Q: What surface does this minibinder cover on its target, a bacterial peptidase C39-like domain-containing protein?

Target: MNRKILPVKPISQLFPIPMVMGCEGVSAAMMLQYNNQHIPATEIMRHWPTHPNNPHKGYVGHHLFIKLGNYHQTIFPEAYVPFLQKYNPNIVDGTGKSLEDLKGIIDQGQPVLIYHTNLGSKPLLRVFRFDNKPAKQVSNIHVTLLIGYDDYYYYYRSTLESYSSWPSFTCHHSKSQTNY

Starting binder: SQKLSEKQMKLLFEAQMMIRQLNEMIDFDEVADEDDDDDDYPEEVTPEDLEDMIKELLDFAKKNKGSKDLETKRRLYRLAKRVNYGIKKIYEGQ

Backbone model:
Amino acid sequence: MNRKILPVKPISQLFPIPMVMGCEGVSAAMMLQYNNQHIPATEIMRHWPTHPNNPHKGYVGHHLFIKLGNYHQTIFPEAYVPFLQKYNPNIVDGTGKSLEDLKGIIDQGQPVLIYHTNLGSKPLLRVFRFDNKPAKQVSNIHVTLLIGYDDYYYYYRSTLESYSSWPSFTCHHSKSQTNY
Amino acid sequence: SQKLSEKQMKLLFEAQMMIRQLNEMIDFDEVADEDDDDDDYPEEVTPEDLEDMIKELLDFAKKNKGSKDLETKRRLYRLAKRVNYGIKKIYEGQ
């Protein structure tokens, strides 16, 4: 059986608050921690770029609570990767990579921050307004850290799930790492 | 610093799930512009203050489940916004 699971230490999304909206920050904190940079998720989320309604330009809303109205409350790699590169310049945008490419990144000893549907559910499409322009997007996204695979499963956030929908956005550390 | 108890953390999680559900069911953009400056928000929020804000939201939402009345939507918006303010004050103070 072909199997690789990276020894990524988990970081709780429940502290200091049950953060239903904190998945982007916690996932990045785990990726940085795996690469020997210990940046708290709260520091990441306190300093990342923000935008009123366009996640291509910054985090929409606040990481601690739900922004009321028709908003896509997330941050996409176009804004997130340049910010994360201030902590670690080897972080790169991996959007558009195939599942086989993601296995290759895992094989080189690097986890992948991925955007996928909640619990692998079917995509739910909504029309948001990004800078006053309609934008049709998958609304039921969750951001996690892909850490492994075998012949049957992908492994992320220390839970076992199969993918029913493709991750559309990713980022990862570009330098291979010797496994510990 | 001010810490929530386990009971208060559970209530906060329940409130966040309720607000998420309300935000999916109700077009809050319909009511967002009408009353933003009318509410008095306390400068400081204790864990007990946040708990009271949460209970008021949850009690009102449960009593008015399924209502499509515009005034009910406006009050749900104001109560949810007040809880969001309380969350912000608690966690900015840590």
């Amino acid at each position: 059986m072909n199997r690789k699971i990276l020894p990524v230490k988990p970081i709780s999304q429940l502290f200091p608050i049950p953060m239903v909206m904190g998945c982007e920050g916690v996932s990045a904190a785990m990726m940085l921690q795996y690469n020997n940079q210990h940046i708290p998720a709260t520091e990441i989320m306190r300093h990342w770029p923000t935008h009123p309604n366009n996640p291509h330009k910054g985090y929409v809303g606040h990481h601690l609570f739900i922004k009321l109205g028709n908003y896509h409350q997330t941050i996409f790699p176009e804004a997130y990767v340049p910010f994360l590169q201030k902590y670690n310049p080897n972080i790169v945008d991996g959007t558009g990579k195939s599942l086989e490419d993601l296995k290759g990144i895992i094989d080189q000893g690097q986890p992948v921050l991925i955007y996928h549907t909640n619990l692998g559910s079917k995509p739910l499409l909504r029309v948001f307004r990004f800078d006053n322009k309609p934008a049709k997007q998958v609304s039921n996204i969750h951001v996690t850290l892909l850490i492994g695979y075998d012949d049957y499963y992908y492994y992320y956030r220390s839970t076992l799930e199969s993918y029913s929908s493709w991750p559309s956005f990713t980022c990862h550390h570009s330098k291979s790492q010797t496994n510990y | 610093s001010q810490k929530l108890s386990e009971k208060q953390m559970k209530l906060l999680f329940e409130a966040q799930m309720m607000i998420r559900q309300l935000n999916e069911m109700i077009d809050f953009d319909e009511v967002a512009d009408e009353d933003d400056d009318d509410d008095d928000y306390p400068e400081e929020v204790t864990p007990e203050d946040l708990e009271d804000m949460i209970k008021e939201l949850l009690d009102f939402a449960k009593k008015n489940k399924g209502s499509k009345d515009l005034e009910t939507k406006r009050r749900l918006y104001r109560l949810a916004k007040r809880v969001n303010y309380g969350i912000k004050k608690i966690y900015e103070g840590q």

A: Mostly two greasy target loops, one bearing Pro16, Ile17, Pro18 and Val20, the other running from Leu64 to Asn70. The binder lays its first and third helices and a loop against them. All structures here are modeled, so every effect on binding is a prediction.

Q: With the starting binder as the reference, what does p.Tyr77Glu/p.Lys88Arg/p.Tyr91Leu do?

A: It is expected to hurt. Glu77 only grazes the target's Leu68, where tyrosine rested, while Arg88 keeps lysine's contact with target Phe65. Leu91 reaches Ile17 but lacks tyrosine's hydrogen bond to the target's Pro16 backbone. Losing aromatic surface may be the cost.

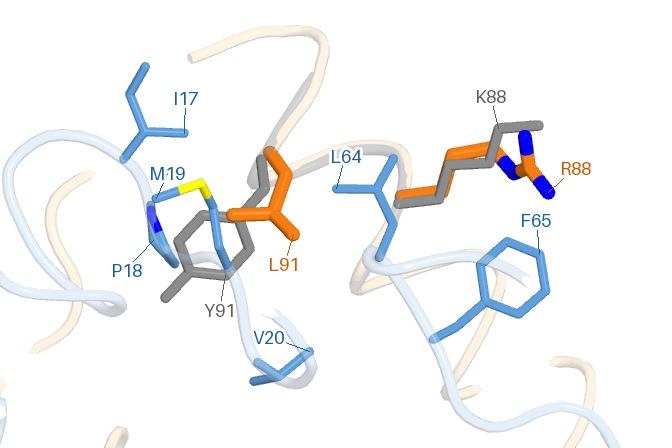
Substitutions p.Tyr91Leu/p.Lys88Arg near target Ile17, Leu64 and Phe65, with the old binder overlaid on the new pose, old side chains gray, new ones orange and target residues blue. These views use one predicted model apiece and draw its polar contacts as dashes; only those that persist from model to model count as bonds in the text.

Q: And p.Met9His/p.Ala80Leu?

A: This mutant is far inferior by the score. His9 gains a hydrogen bond to the target's Leu14 backbone but leaves Ile17. Leu80, though larger than alanine, hardly meets target Leu68, and binder Asp29, Asn84 and Ile87 lose contacts too, suggesting a disturbed fit.

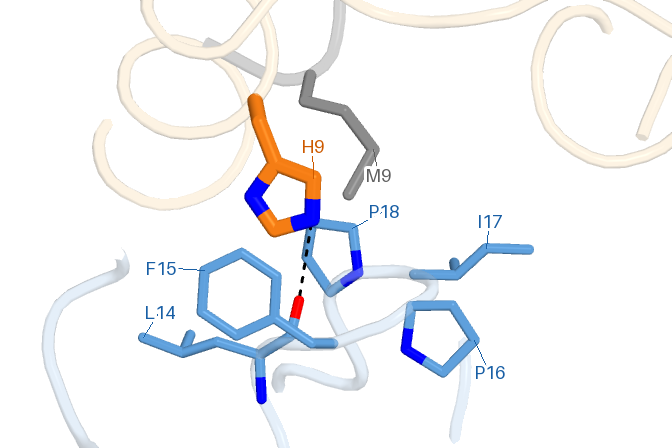
Substitution p.Met9His beside target Leu14, Phe15, Ile17 and Pro18.

Q: What about p.Ile19Glu/p.Arg20Phe/p.Asn23Asp?

A: Predicted binding diminishes sharply, and no reliable pose emerges. In the reference, binder Ile19 and Arg20 lean on target Ile66, while Asn23 hydrogen-bonds to the backbone of Lys67 and Gly69. Placing acids against this greasy loop is a plausible cause.

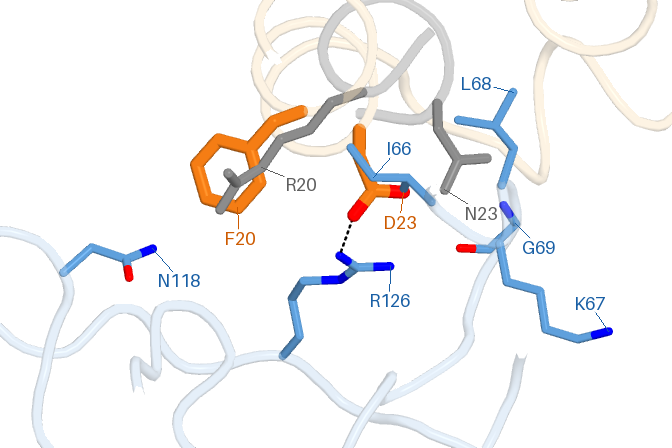
Substitutions p.Asn23Asp/p.Arg20Phe with target Ile66, Lys67, Leu68 and Gly69.

Q: How does p.Asn23Val/p.Ile87Leu fare?

A: It is inferior by the score. Valine's side chain cannot hydrogen-bond, and position 23 leaves the target's Lys67 to Gly69 stretch, its backbone bonding to Arg126 instead. Leu87 keeps target Phe65 but loses Leu64. Either loss could matter.

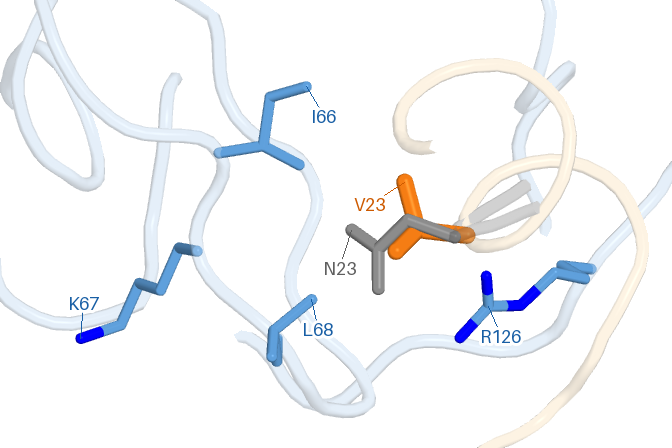
Substitution p.Asn23Val with target Lys67, Leu68 and Arg126, the old binder overlaid on the new pose.

Q: And p.Gln16Glu/p.Asn23Asp?

A: Expect it to hurt badly; the binder's placement becomes uncertain. Binder Gln16 lay on target Val20, and Asn23 bonded to the target's backbone. Both swaps preserve shape but trade an amide, which can donate hydrogen bonds, for a charged group that normally cannot and is costly to bury.

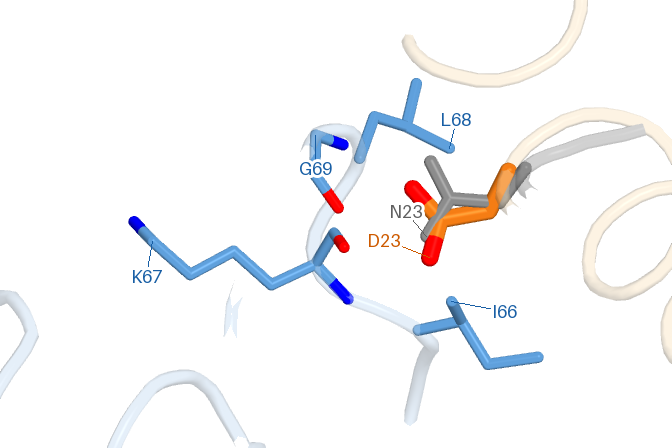
Substitution p.Asn23Asp near target Ile66 to Gly69, with the mutant overlaid on the earlier pose.

Q: What comes of p.Phe13Leu/p.Ala80Asp/p.Gln94Tyr?

A: It is predicted to boost binding and becomes the reference. At the binder's tip, Gln94 had no stable partner, whereas Tyr94 lies against target Ile17 and Thr42, its backbone bonding to His63. Asp80 keeps alanine's contact with target Leu68. Leu13 only brushes target Leu14 and Val20, where phenylalanine covered Pro18 and Val20. The new contacts at the tip may explain the gain, though no substitution is isolated.

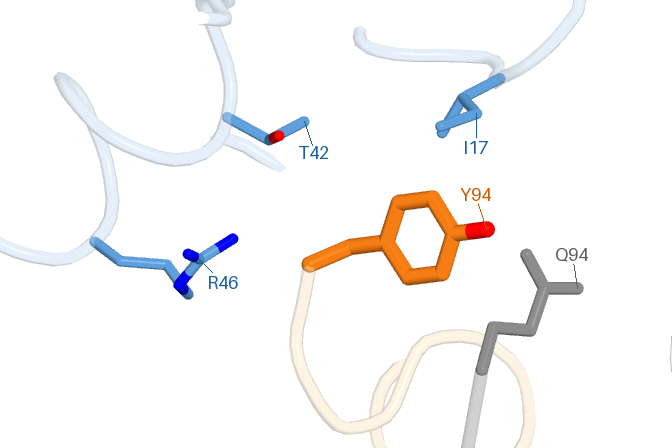
Substitution p.Gln94Tyr with target Ile17, Thr42 and Arg46, the old binder overlaid on the new pose.

Q: On that background, what of p.Ile19His/p.Asn23Asp/p.Tyr91Glu?

A: It is much inferior by the score, with no trustworthy pose. In the reference, binder Ile19 covers target Ile66 and Leu68, Tyr91 covers Ile17 and Pro18, and Asn23 bonds to Gly69. Polar replacements probably suit those greasy patches poorly. Every mutant with Asp23 so far lacks a reliable pose, though each carries other changes.

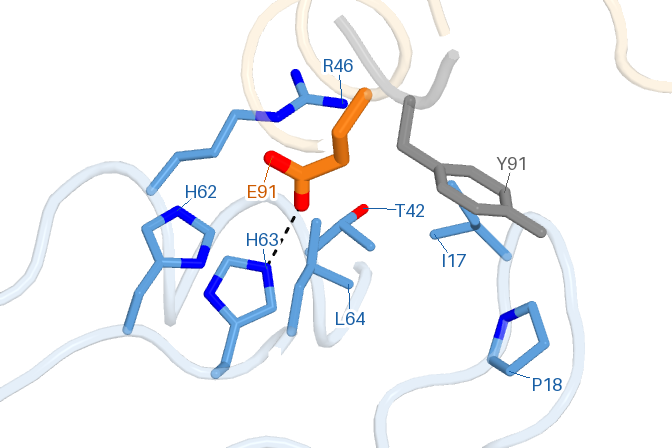
Substitution p.Tyr91Glu with target Ile17, Pro18, His62 and Leu64.

Q: And p.Phe28Leu/p.Asp80Glu?

A: A large drop in binding is predicted. Phe28, in the binder's loop, rested on target Leu68, but the smaller leucine finds no lasting contact. Glu80 still touches Leu68, while binder Ile19 lets go of it. Leu68 seems to need that cover.

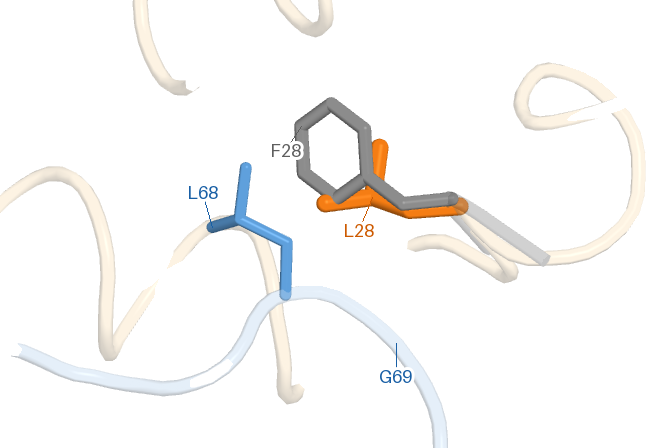
Substitution p.Phe28Leu beside target Leu68 and Gly69.

Q: What does p.Lys88Leu/p.Tyr91Phe do?

A: The pair is expected to help and is carried forward as the reference. Leu88 keeps lysine's contact with target Phe65 and adds His62. Phe91 retains target Ile17 and Pro18 and adds Leu64. Shedding a charge and a hydroxyl plausibly suits this nonpolar surface. Binder Gln16 also moves its hydrogen bond from the target's Leu64 backbone to Ile66.

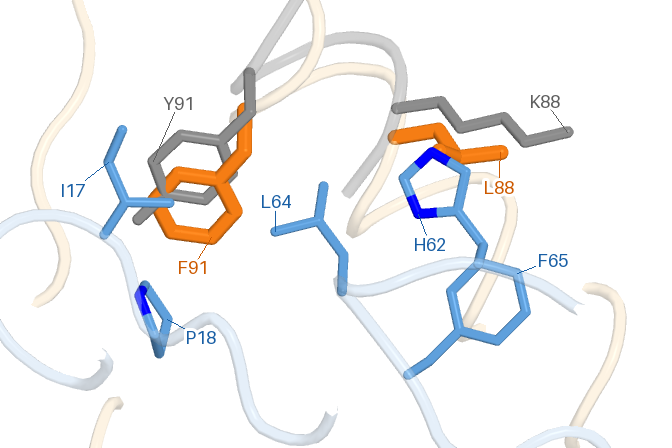
Substitutions p.Tyr91Phe/p.Lys88Leu with target Ile17, Pro18, His62, Leu64 and Phe65.

Q: And p.Leu13Ile/p.Tyr94Arg?

A: The score is essentially level, so the reference stays. Ile13 skims target Val20, much as leucine did. Arg94 finds no regular partner, but in this reference Tyr94 only grazes target Ile17, so there seems little to lose.

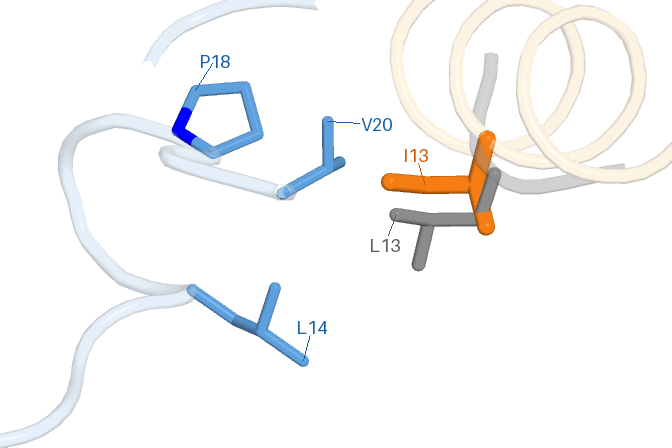
Substitution p.Leu13Ile near target Leu14, Pro18 and Val20.

Q: How about p.Met9Tyr/p.Tyr77Asp?

A: It is expected neither to help nor to hurt, and is not kept. Tyr9 preserves methionine's contact with target Pro18 and bonds to the Leu14 backbone, while Asp77 largely gives up tyrosine's hold on target Leu68. The effects may cancel, or both may be small.

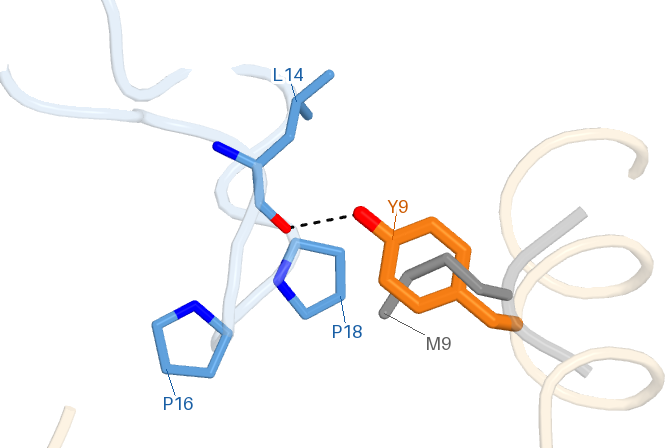
Substitution p.Met9Tyr with target Leu14, Pro16 and Pro18.

Q: And p.Asn23Thr/p.Phe91Leu?

A: This is predicted to diminish binding greatly. Thr23 still touches target Leu68 but lacks asparagine's bonds to the Lys67 and Gly69 backbone. Leu91 keeps target Ile17 and Leu64 but misses Pro18. Binder Gln16 and Arg20 also lose their hold on target Ile66, so the effect appears to spread along the first helix.

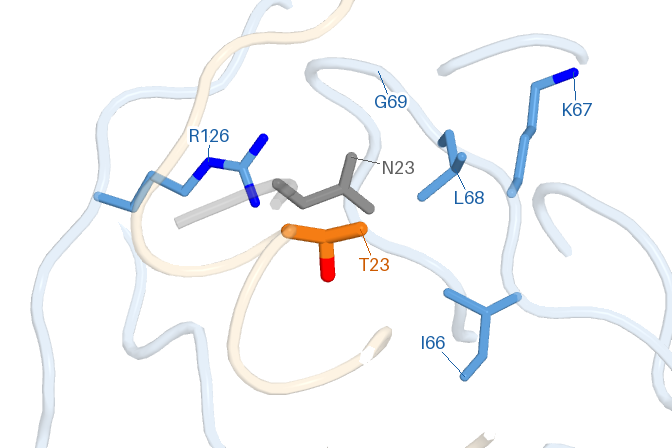
Substitution p.Asn23Thr beside target Ile66 to Gly69 and Arg126.

Q: What happens with p.Gln16Asn/p.Leu88Ser?

A: By the score it is far inferior. The pose shifts, and the shorter Asn16 actually gains contacts, bonding to the target's backbone at Leu64 as well as Ile66. Small, polar Ser88, however, abandons target His62 and Phe65. The extra bond apparently cannot offset the lost packing and altered fit.

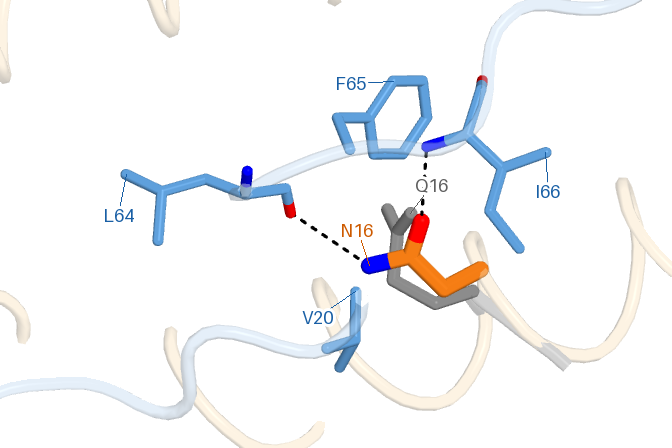
Substitution p.Gln16Asn with target Val20, Leu64, Phe65 and Ile66.

Q: And p.Lys7Arg/p.Leu12Tyr?

A: It is superior by the score and takes over as the reference. Tyr12 keeps leucine's contact with target Pro18 and adds a hydrogen bond to the Leu64 backbone, bridging the target's loops. Binder position 7 has no consistent target contact with either side chain, so tyrosine is the likelier cause.

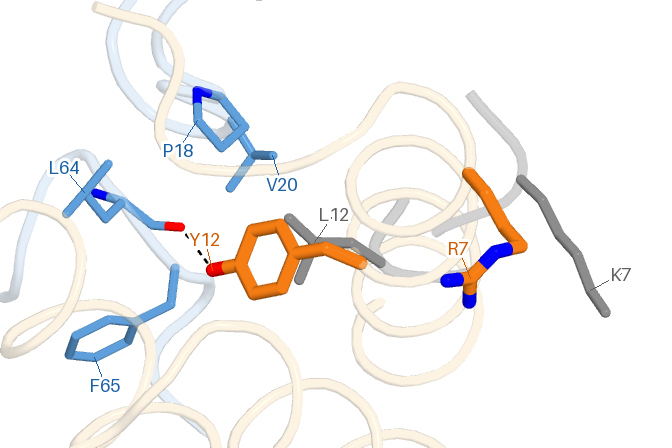
Substitutions p.Leu12Tyr/p.Lys7Arg with target Pro18, Val20, Leu64 and Phe65.

Q: What about p.Asn23Ser/p.Asp80Gln/p.Ile87Val?

A: Predicted binding is about unchanged, and the reference stands. Ser23 loses contact with target Leu68 but preserves the bond to the Gly69 backbone, which valine and threonine lacked. Gln80 still meets target Leu68, and Val87 still meets Leu64. Keeping that bond may be why serine is tolerated.

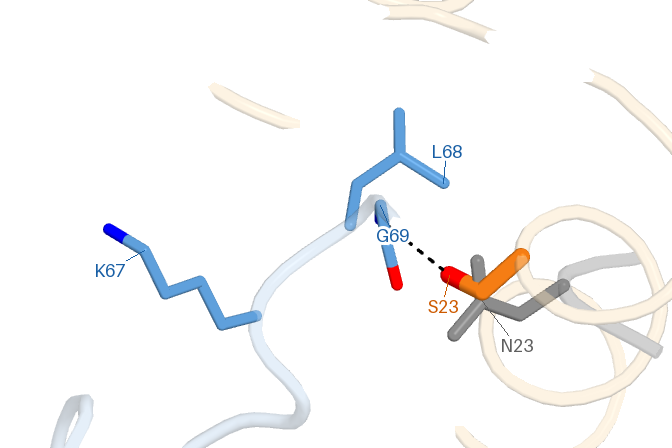
Substitution p.Asn23Ser beside target Lys67, Leu68 and Gly69.

Q: Which design comes out best overall?

A: The one carrying p.Lys7Arg/p.Leu12Tyr/p.Phe13Leu/p.Ala80Asp/p.Lys88Leu/p.Tyr91Phe/p.Gln94Tyr. It is far superior to the start by the score, with a confidently modeled interface.

Final binder: SQKLSERQMKLYLEAQMMIRQLNEMIDFDEVADEDDDDDDYPEEVTPEDLEDMIKELLDFAKKNKGSKDLETKRRLYRLDKRVNYGILKIFEGY

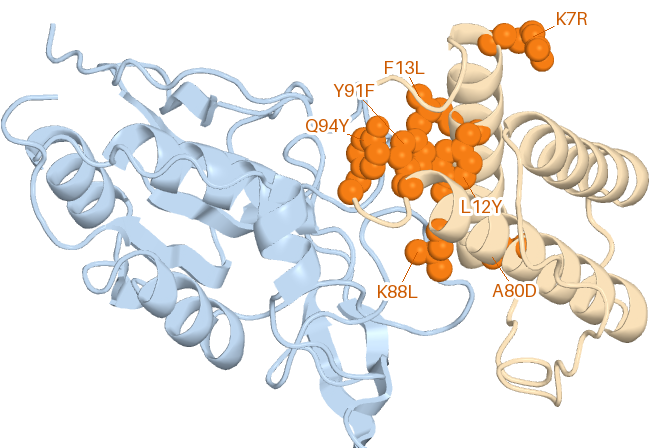
The whole final complex, target pale blue and binder pale orange, with side chains that differ from the start as orange spheres.

Q: So what does this target want from a binder?

A: The predictions favor nonpolar cover for its loops, plus neutral side chains that hydrogen-bond to their backbone. For cover, that means binder Phe91 on target Ile17 and Pro18, Leu88 on His62 and Phe65, Ile19 on Ile66 and Leu68, and Phe28 on Leu68. For hydrogen bonds, it means binder Tyr12 to target Leu64, Gln16 to Ile66, and asparagine or serine at 23 to Gly69. Binder positions 13, 77, 80 and 94 look more permissive.

Because the substitutions come in groups, the cautions are inferences. The predictions argue against acids at binder positions 16, 19, 23 and 91, valine or threonine at 23, leucine in place of the rings at 28 and 91, and a small polar residue at 88.